# Reshaping a minibinder against thioredoxin domain-containing protein 17

Let us begin with the surface that the binder covered. It lay at the C-terminal end of thioredoxin domain-containing protein 17 from Lepeophtheirus salmonis, where short helical stretches and their flanking loops presented a mixture of hydrophobic, polar and charged side chains.

The target sequence: MKADVHGYEGFLSKVKEMEALGGTLAVLFTGSIDPSSGKSWCPDCVVAEPIVDSVMKDKTEVHFLRVFVGPRDFWKDPQCPFRTNPDTRLKSIPTLIIWKSQSKLDGYDITDPNLIAMLFED

The starting design, an 85-residue minibinder: MRTVARIIDQVIAAFRAGVRDKEPIIFNLRPAVVYLGYAARDKGARRRRLLRKRAIVTQILLIVLEPGRRPRRGIGRLQRIRRNL

A model of the two together, with the target as the first chain:
């Protein structure tokens, strides 16, 4: 199953639904579209998203959830719930995780398709 | 093991092409060892599979890190790892 969701409450609802399917759940946290520009406010996310999408396209056995974290000022708040939630504890975006595991890719590593693929291959 | 096999094939191709600067290869391999080790805190069969991948990627990294210019020896070792996947 593949899905997109917006905001923290949308994430909580959707990740619970997708977790109930069983198997491996990959979650990409990315910047939202800024309505004034029509573009993502997160340049690093724009670079990483097509790379992640390309790898996950071939992983039909992995559930994939894309989470748009909200406006830039919401994300930059140190009390942002994506940063404080013990199941996410995000320091940066873009970040790709295996849900409920220690597996995480961020920074430069999320742009390496081999790292993405190895993390999610059996 | 499909991605590990692809990495081995890419390193062999780079060695055959006479790549002098190994730093891009080393840079791309180090995070894989770290992240596979991090993921290996999972349990059961998944833990075992991730630890096996980490061990193999570590062997590849050690071959790349060897000093000197012995591309034939490195290629032979990589080919043995590749066959045993």
């Amino acid at each position: 199953m593949k899905a997109d969701v917006h905001g923290y409450e949308g994430f909580l609802s959707k990740v619970k639904e997708m977790e109930a399917l069983g198997g491996t759940l990959a979650v990409l946290f990315t910047g939202s579209i800024d309505p004034s520009s029509g573009k993502s406010w997160c340049p690093d996310c724009v670079v990483a998203e097509p790379i992640v999408d390309s790898v996950m396209k071939d992983k039909t056995e992995v559930h994939f959830l894309r989470v748009f974290v909200g406006p830039r000022d919401f994300w930059k708040d140190p009390q942002c719930p994506f940063r404080t939630n013990p199941d996410t504890r995000l320091k940066s975006i873009p970040t790709l995780i295996i849900w409920k595991s220690q597996s995480k890719l961020d920074g430069y590593d999320i742009t390496d398709p081999n790292l993405i693929a190895m993390l999610f291959e059996d | 093991m499909r991605t590990v096999a692809r990495i081995i094939d890419q390193v062999i191709a780079a060695f055959r092409a006479g790549v002098r600067d190994k730093e891009p290869i080393i840079f791309n391999l180090r995070p894989a060892v770290v992240y596979l080790g991090y993921a290996a805190r999972d349990k059961g069969a998944r833990r075992r599979r991730l630890l096996r991948k980490r061990a193999i990627v570590t062997q590849i990294l050690l071959i790349v890190l060897e000093p000197g210019r012995r591309p034939r020896r490195g290629i032979g070792r990589l080919q043995r790892i590749r066959r045993n996947l």

Every structure and every effect on binding that I describe was computed, and none was measured.

In the starting model, the binder's first helix lay against the target's Asn114, Ala117 and Met118. Its second helix reached across to Tyr108, Asp109 and the loop around Gln102, and its third met the target's last residues, Glu121 and Asp122. Each round made one or two swaps in the best design so far, which I will call the baseline.

## Round 1: R41H

First came R41H, in the second helix: probably a better binder, according to the prediction. Arg41 had rested against the target's Gln102, and histidine did the same, so the contacts did not explain the gain. The swap entered the baseline.

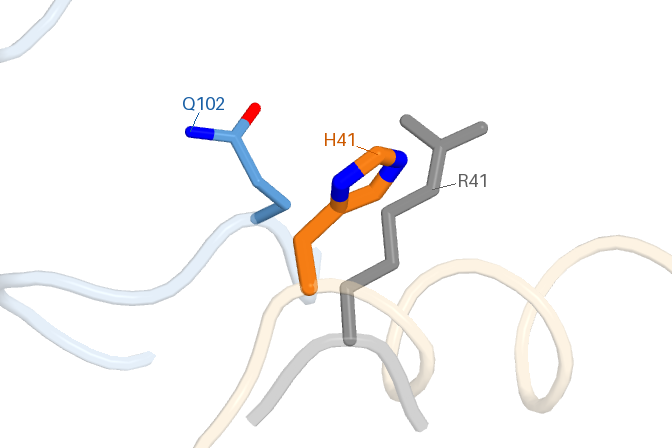
R41H beside the target's Gln102, with the old side chain in gray, the new one in orange and the target in blue. Each close-up shows one of several predicted models, with close polar atoms joined by dashes; some don't hold up in repeat predictions, and the text doesn't count them.

## Round 2: T3V

The T3V variant's affinity was estimated to be lower than the baseline's. Thr3, in the first helix, sat against the target's Asn114, Ala117 and Met118 and hydrogen-bonded to Glu121 through both backbone and side chain. Valine, similar in shape but without a hydroxyl, kept the packing and the backbone bond, so the missing side-chain bond was the likely cost. The binder's Met1 and Val4 also lost contacts with the target's Asp122 and Met118, respectively. Threonine stayed.

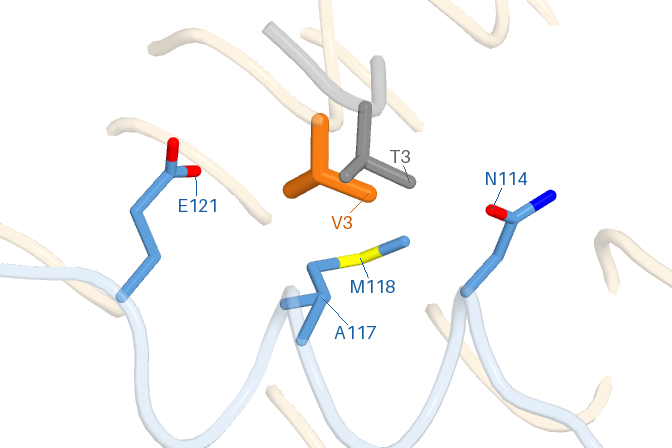
T3V among the target's Asn114, Ala117, Met118 and Glu121.

## Round 3: I7N and R49P

Together, I7N and R49P were expected to lower affinity sharply. Ile7, in the first helix, had leaned on the target's Met118, while Arg49, in the third, had bonded to the backbone of Glu121 and lain against Asp122. The variant could not be placed reliably on the target. Asparagine gives up hydrophobic surface and proline tends to break helices, so either might have been responsible. Both were dropped.

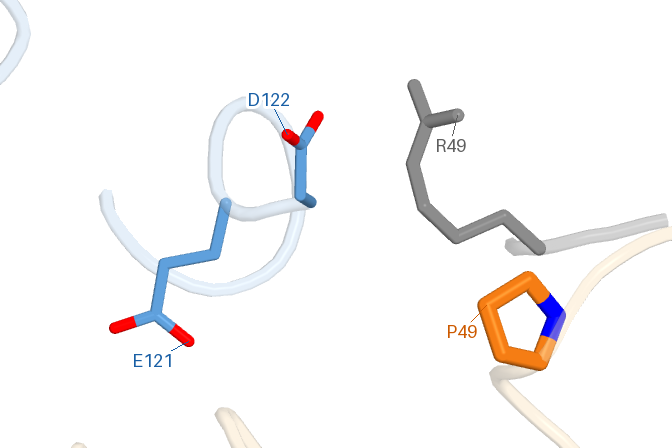
R49P near the target's Glu121 and Asp122, with the variant laid onto the earlier design's pose.

## Round 4: N28R

Once N28R was in place, the binder was predicted to hold the target more tightly. Old and new side chains alike, on the second helix, only grazed the target's Asp112, and the binder's Val4 lost its packing against Met118. Direct contacts therefore offered little explanation, though a positive charge near an aspartate might have helped from a distance. Arg28 was carried forward.

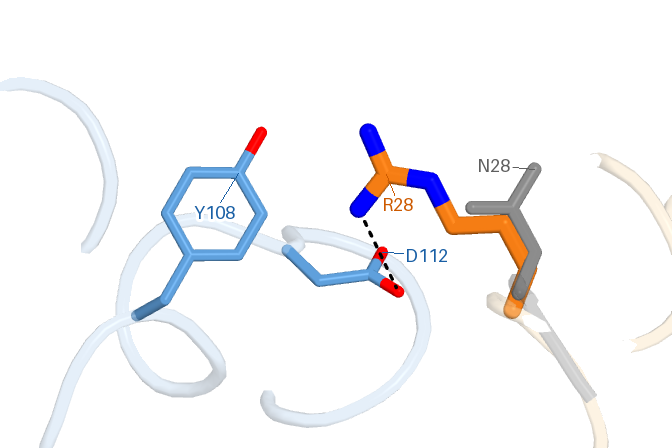
N28R with the target's Tyr108 and Asp112.

## Round 5: R6N

If R6N was made, the prediction went, the binder would bind worse. Arg6, in the first helix, had hydrogen-bonded to the target's Asn114, whereas asparagine made no lasting contact, presumably for lack of reach. A new bond from the binder's Asp42 to the backbone of the target's Gln102 apparently did not compensate. Arg6 remained.

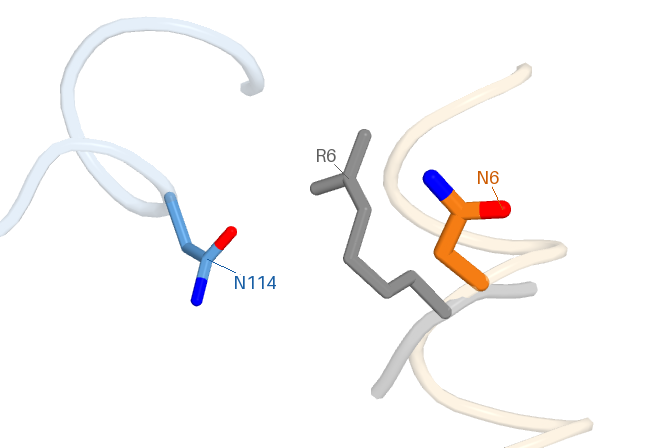
R6N beside the target's Asn114.

## Round 6: T3V

As for T3V, now tried alongside Arg28, the binder ended up far worse in predicted binding. Thr3 had still been packing against the same patch and bonding to the target's Glu121, and with valine no dependable bound arrangement emerged. That again pointed to the hydroxyl, although the contacts did not say why the penalty had grown. The swap was discarded.

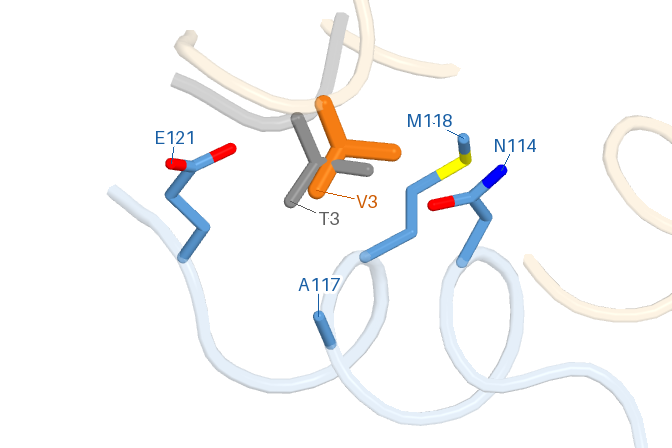
T3V with the target's Asn114, Ala117, Met118 and Glu121.

## Round 7: R2T and P31R

Next came R2T with P31R: by the computation, probably a better binder. Pro31, in the second helix, had only brushed the target's Asp109 and Leu115, but arginine lay against Asp109 and formed a salt bridge with it. In the opening loop, Thr2 gave up Arg2's backbone hydrogen bond to the target's Glu121.

The whole binder shifted. Its Gln10 gained a hydrogen bond to Asn114 and its Lys53 a salt bridge with Glu121, while its Thr3 left Ala117. Its Tyr35 traded packing on Lys104 and a bond to Asp109 for packing on Leu119. Pairing charges while relieving a helix of proline was a plausible explanation, but neither swap was tested alone. Both were kept.

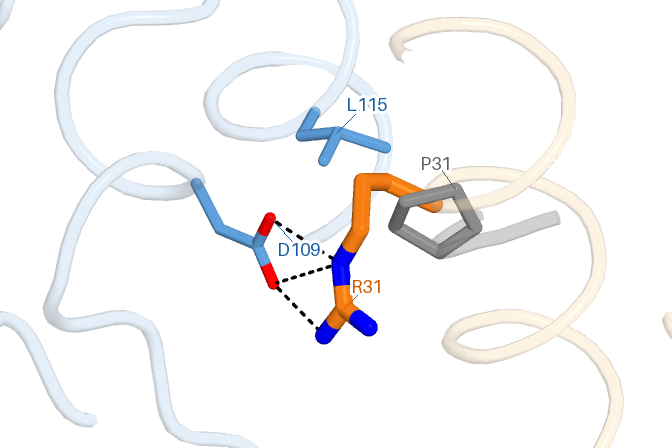
P31R beside the target's Asp109 and Leu115.

## Round 8: F27M and R31Y

With F27M and R31Y, affinity was estimated to be far below the baseline's. On the second helix, Phe27 had rested on the target's Tyr108 and Arg31 had paired with Asp109. The variant had no trustworthy placement. It had given up a ring-to-ring contact and a charge pair at once, so their costs could not be separated. Neither swap was retained.

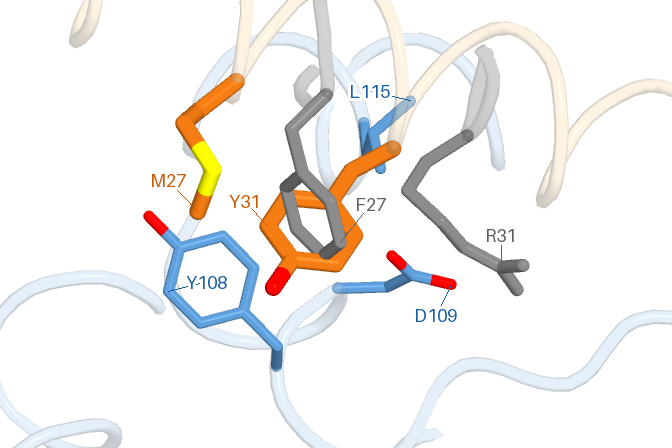
R31Y and F27M with the target's Tyr108, Asp109 and Leu115.

## Round 9: Q10A and R28F

Q10A and R28F were expected to reduce affinity greatly. Alanine could not keep the first helix's hydrogen bond from Gln10 to the target's Asn114. Arg28 had by now settled against the target's Asp112, whereas phenylalanine lay on Asn114 and Leu115. The binder's Arg31 and Tyr35 gained contacts, but its Thr3 and Ile7 came off Asn114, and Thr3 lost its backbone bond to Glu121. The pair seemed to loosen the first helix, and it was set aside.

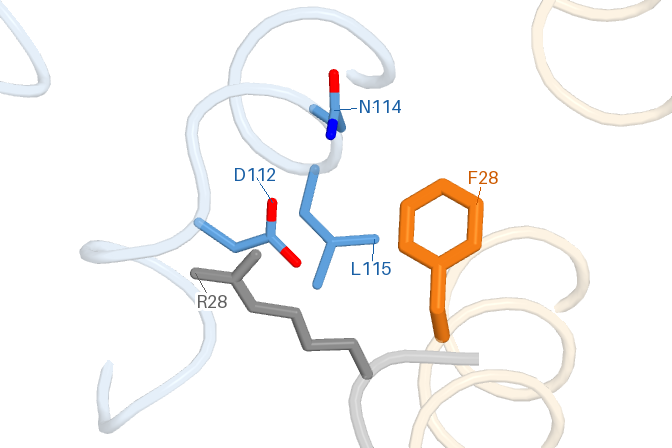
R28F among the target's Asp112, Asn114 and Leu115.

## Round 10: R31K

Once R31K was introduced, the modelled binding was much looser. Arg31 had formed a salt bridge with the target's Asp109, and although lysine kept the charge, the variant found no convincing position. I infer that charge alone was insufficient: arginine reaches farther, and its flat guanidinium group can engage both oxygens of a carboxylate. Arginine stayed.

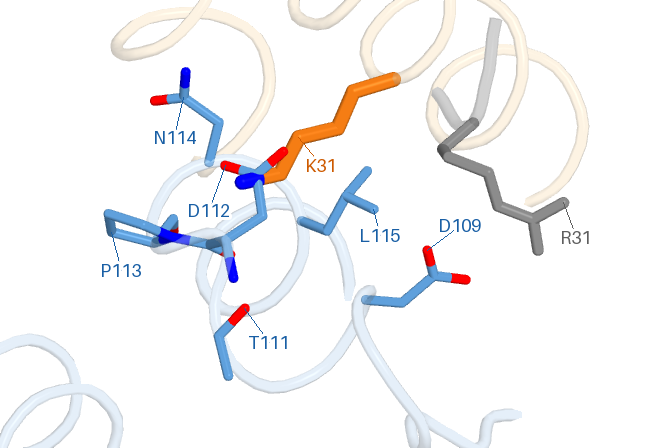
R31K, laid onto the earlier design's pose, with the target's Asp109, Thr111, Asp112, Pro113, Asn114 and Leu115.

## Round 11: R28K and R31H

If R28K and R31H were both made, the binder was predicted to bind far worse. Lys28 left the target's Asp112 and merely skimmed Tyr108. His31 packed against Tyr108 and offered Asp109 a hydrogen bond in place of the salt bridge, probably a poor trade on an acidic surface. The binder's Asp42 and Arg46 gained contacts, but its Gln10 lost the bond to Asn114 and its Lys53 the bridge to Glu121. The baseline stood.

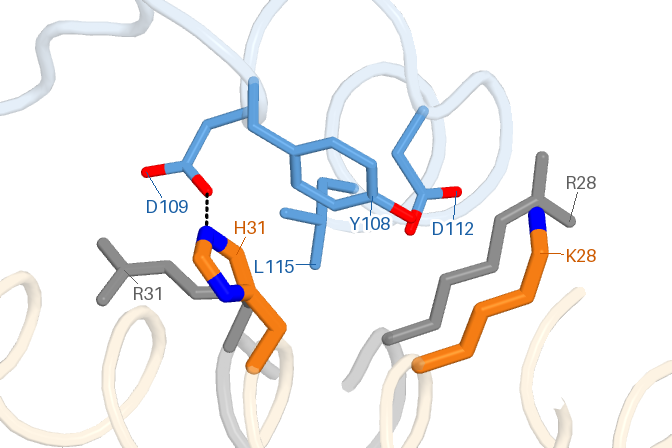
R31H and R28K with the target's Tyr108, Asp109, Asp112 and Leu115.

## Round 12: Q10M

As for Q10M, the binder came out far weaker in the prediction. Glutamine had hydrogen-bonded to the target's Asn114, while methionine made only glancing contact. The two are similar in size, which suggested that this position needed the polar amide. Gln10 was retained.

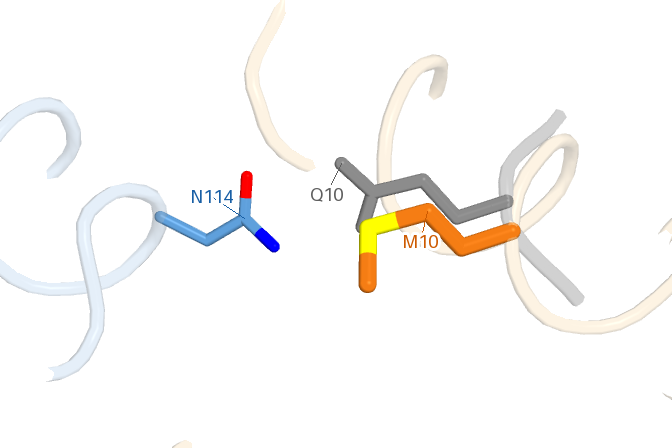
Q10M beside the target's Asn114.

## Round 13: D42R and L50M

Then came D42R with L50M: probably a better binder, as modelled. Neither original residue had been in steady contact with the target. Arg42, in the loop between the second and third helices, now lightly touched the target's Ser101, Gln102 and Ser103, and Met50, in the third helix, lay against Asp122. Added positive charge or added packing might have helped, but the round could not distinguish them. Both joined the baseline.

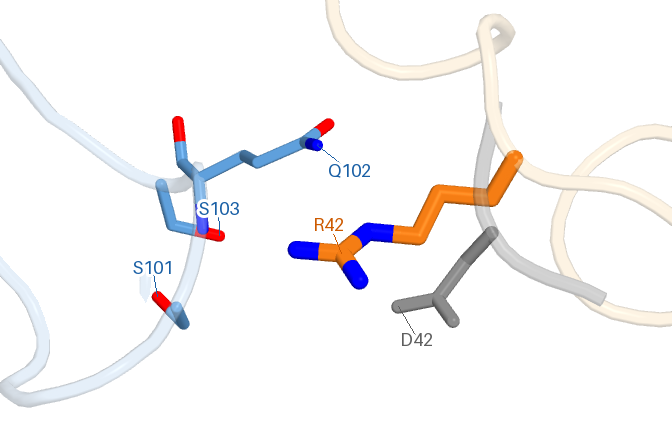
D42R near the target's Ser101, Gln102 and Ser103.

## Round 14: I7L and A32L

The variant carrying I7L and A32L had an estimated affinity much lower than the baseline's. Ile7 had sat against the target's Asn114, and Ala32, in the second helix, had just reached Leu115. Neither leucine held a contact, and the binder shifted. Its Arg31 switched from Asp109 to Asp112, which its Tyr35 also engaged, while its Gln10 and Phe27 lost Asn114 and Tyr108. Altered shape or extra bulk may have spoiled a close fit. Both swaps were rejected.

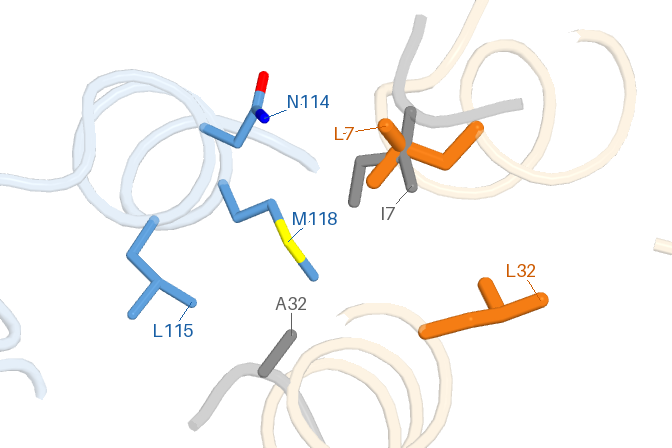
I7L and A32L with the target's Asn114, Leu115 and Met118.

## Round 15: T3M and M50L

T3M and M50L were expected to cut affinity steeply. Met3 still lay on the target's Asn114 and Met118 but lacked threonine's hydrogen bonds to Glu121, and Leu50 no longer held Asp122. The binder's Tyr35 also came off Leu119, and its Arg49 off Asp122. The result fitted the earlier evidence for a hydroxyl at position 3, without isolating it. Neither swap went forward.

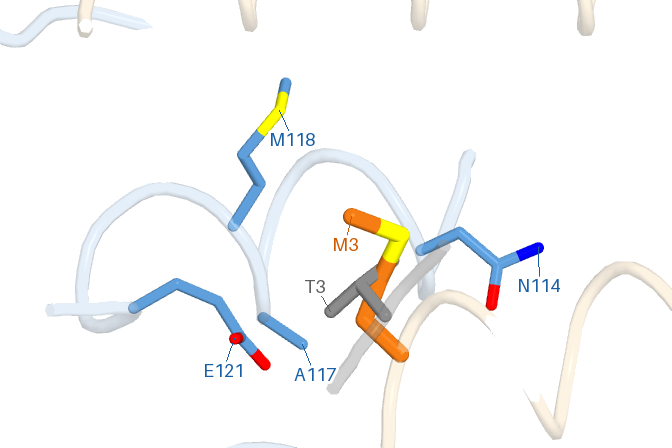
T3M among the target's Asn114, Ala117, Met118 and Glu121.

## Round 16: R46I

Once R46I was made, the binder was predicted to bind far more loosely. Arg46, in the third helix, had formed a salt bridge with the target's Asp122, and the isoleucine variant gave no reliable complex. A short hydrophobic side chain presumably had little to offer the target's acidic tail. Arg46 stayed.

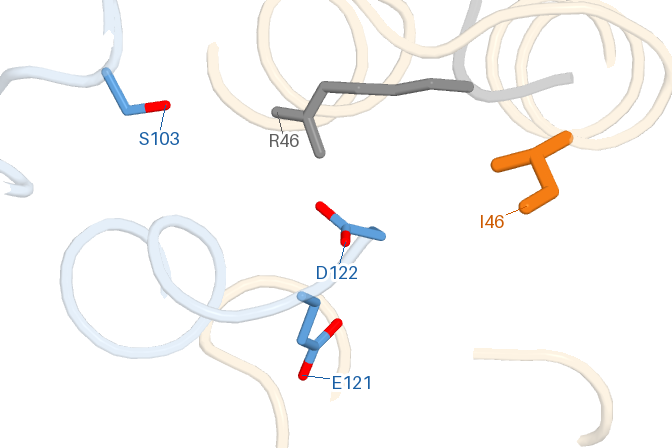
R46I, laid onto the earlier design's pose, with the target's Ser103, Glu121 and Asp122.

## Round 17: G44P and M50L

If G44P and M50L were made, the binder was expected to bind about equally well. Loop position 44 had no stable target contact as either glycine or proline, and Leu50 only grazed the target's Asp122, where methionine had packed. The binder's Lys43 picked up packing and a hydrogen bond with Ser103, while its Arg46 exchanged the salt bridge with Asp122 for a bond to that residue's backbone. Gains and losses may have cancelled, and the baseline was unchanged.

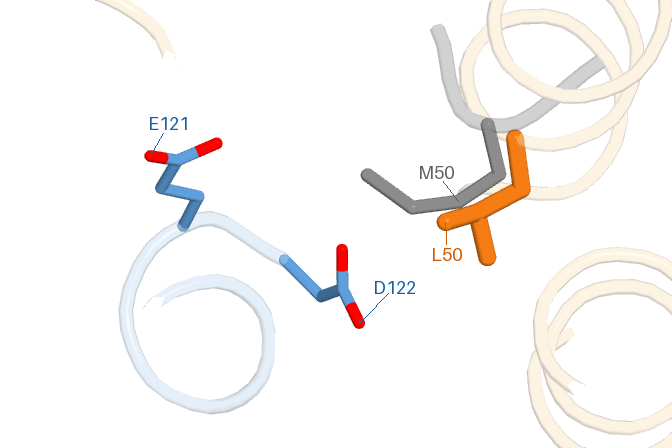
M50L near the target's Glu121 and Asp122.

## Round 18: L36W and R42Y

As for L36W with R42Y, computed binding ended up far worse. Tryptophan, in the second helix, lay on the target's Met118 as leucine had, and Tyr42 brushed only Ser103 of the target's loop. The binder's Arg46, Arg49 and Lys53 gained contacts with Asp122, but its Met50 left that residue and Lys53 lost its bridge to Glu121. Either added bulk or lost charge could have unsettled the fit. Both swaps were dropped.

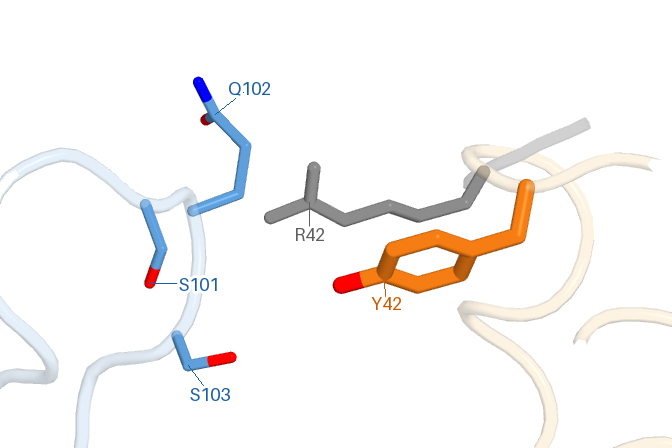
R42Y near the target's Ser101, Gln102 and Ser103.

## Round 19: R31I

Then came R31I: probably a far worse binder, by prediction. Isoleucine made only faint contact with the target's Asp109 and Leu115, the salt bridge was gone, and the binder's Tyr35 slipped off Leu119. Taken with the lysine result, this suggested that Asp109 was best served by arginine's combination of charge and shape. The swap was not kept.

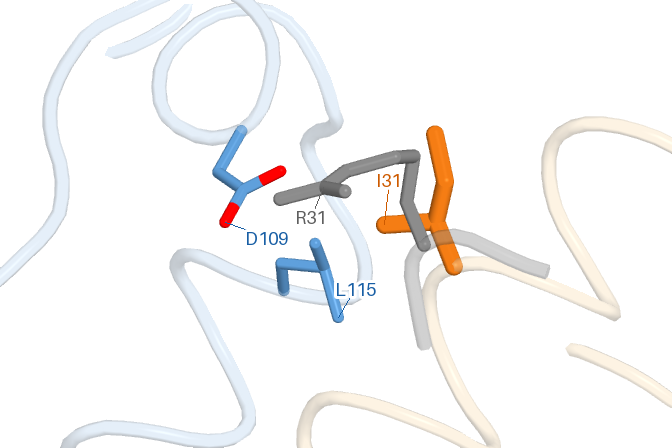
R31I beside the target's Asp109 and Leu115.

## The resulting design

The best design was the one from round 13, carrying R2T, N28R, P31R, R41H, D42R and L50M. It was predicted to bind far better than the starting design, and its interface was modelled with confidence.

Its sequence: MTTVARIIDQVIAAFRAGVRDKEPIIFRLRRAVVYLGYAAHRKGARRRRMLRKRAIVTQILLIVLEPGRRPRRGIGRLQRIRRNL

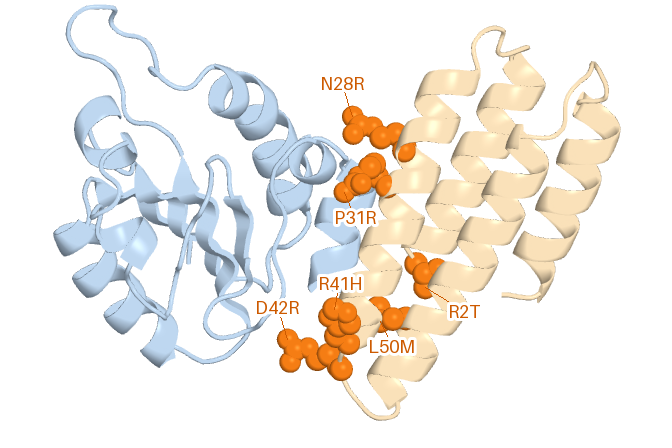
The whole final complex, with the target in pale blue, the binder in pale orange and the side chains that differ from the start as orange spheres.

## What this target wanted from a binder

The predictions favored a small hydrophobic centre flanked by hydrogen bonds and positive charges. At the centre, the binder's Tyr35 covered the target's Leu105, Leu115, Met118 and Leu119, with its Leu36 also on Met118 and its aromatic Phe27 off to the side on Tyr108. These were never varied alone, so their case rested mainly on the modelled structure.

On the first helix, the predictions favored threonine at position 3, bonding to the target's Glu121, and glutamine at 10, bonding to Asn114, with Ile7 packed between them. Arginine was preferred to asparagine at position 6.

Facing the target's acids, they favored arginine at 31 for Asp109, at 28 for Asp112 and at 46 for Asp122. The binder's Arg49 and Lys53 completed the hold on the acidic tail. Position 50 looked more tolerant, and histidine was preferred to arginine at 41 for reasons the contacts did not reveal.

The changes to avoid, by these predictions, were nonpolar side chains in place of Thr3, Gln10, Arg31 or Arg46, and even lysine in place of Arg31. Proline within the third helix and extra bulk at 32 or 36 also looked risky, though each was seen only alongside another swap.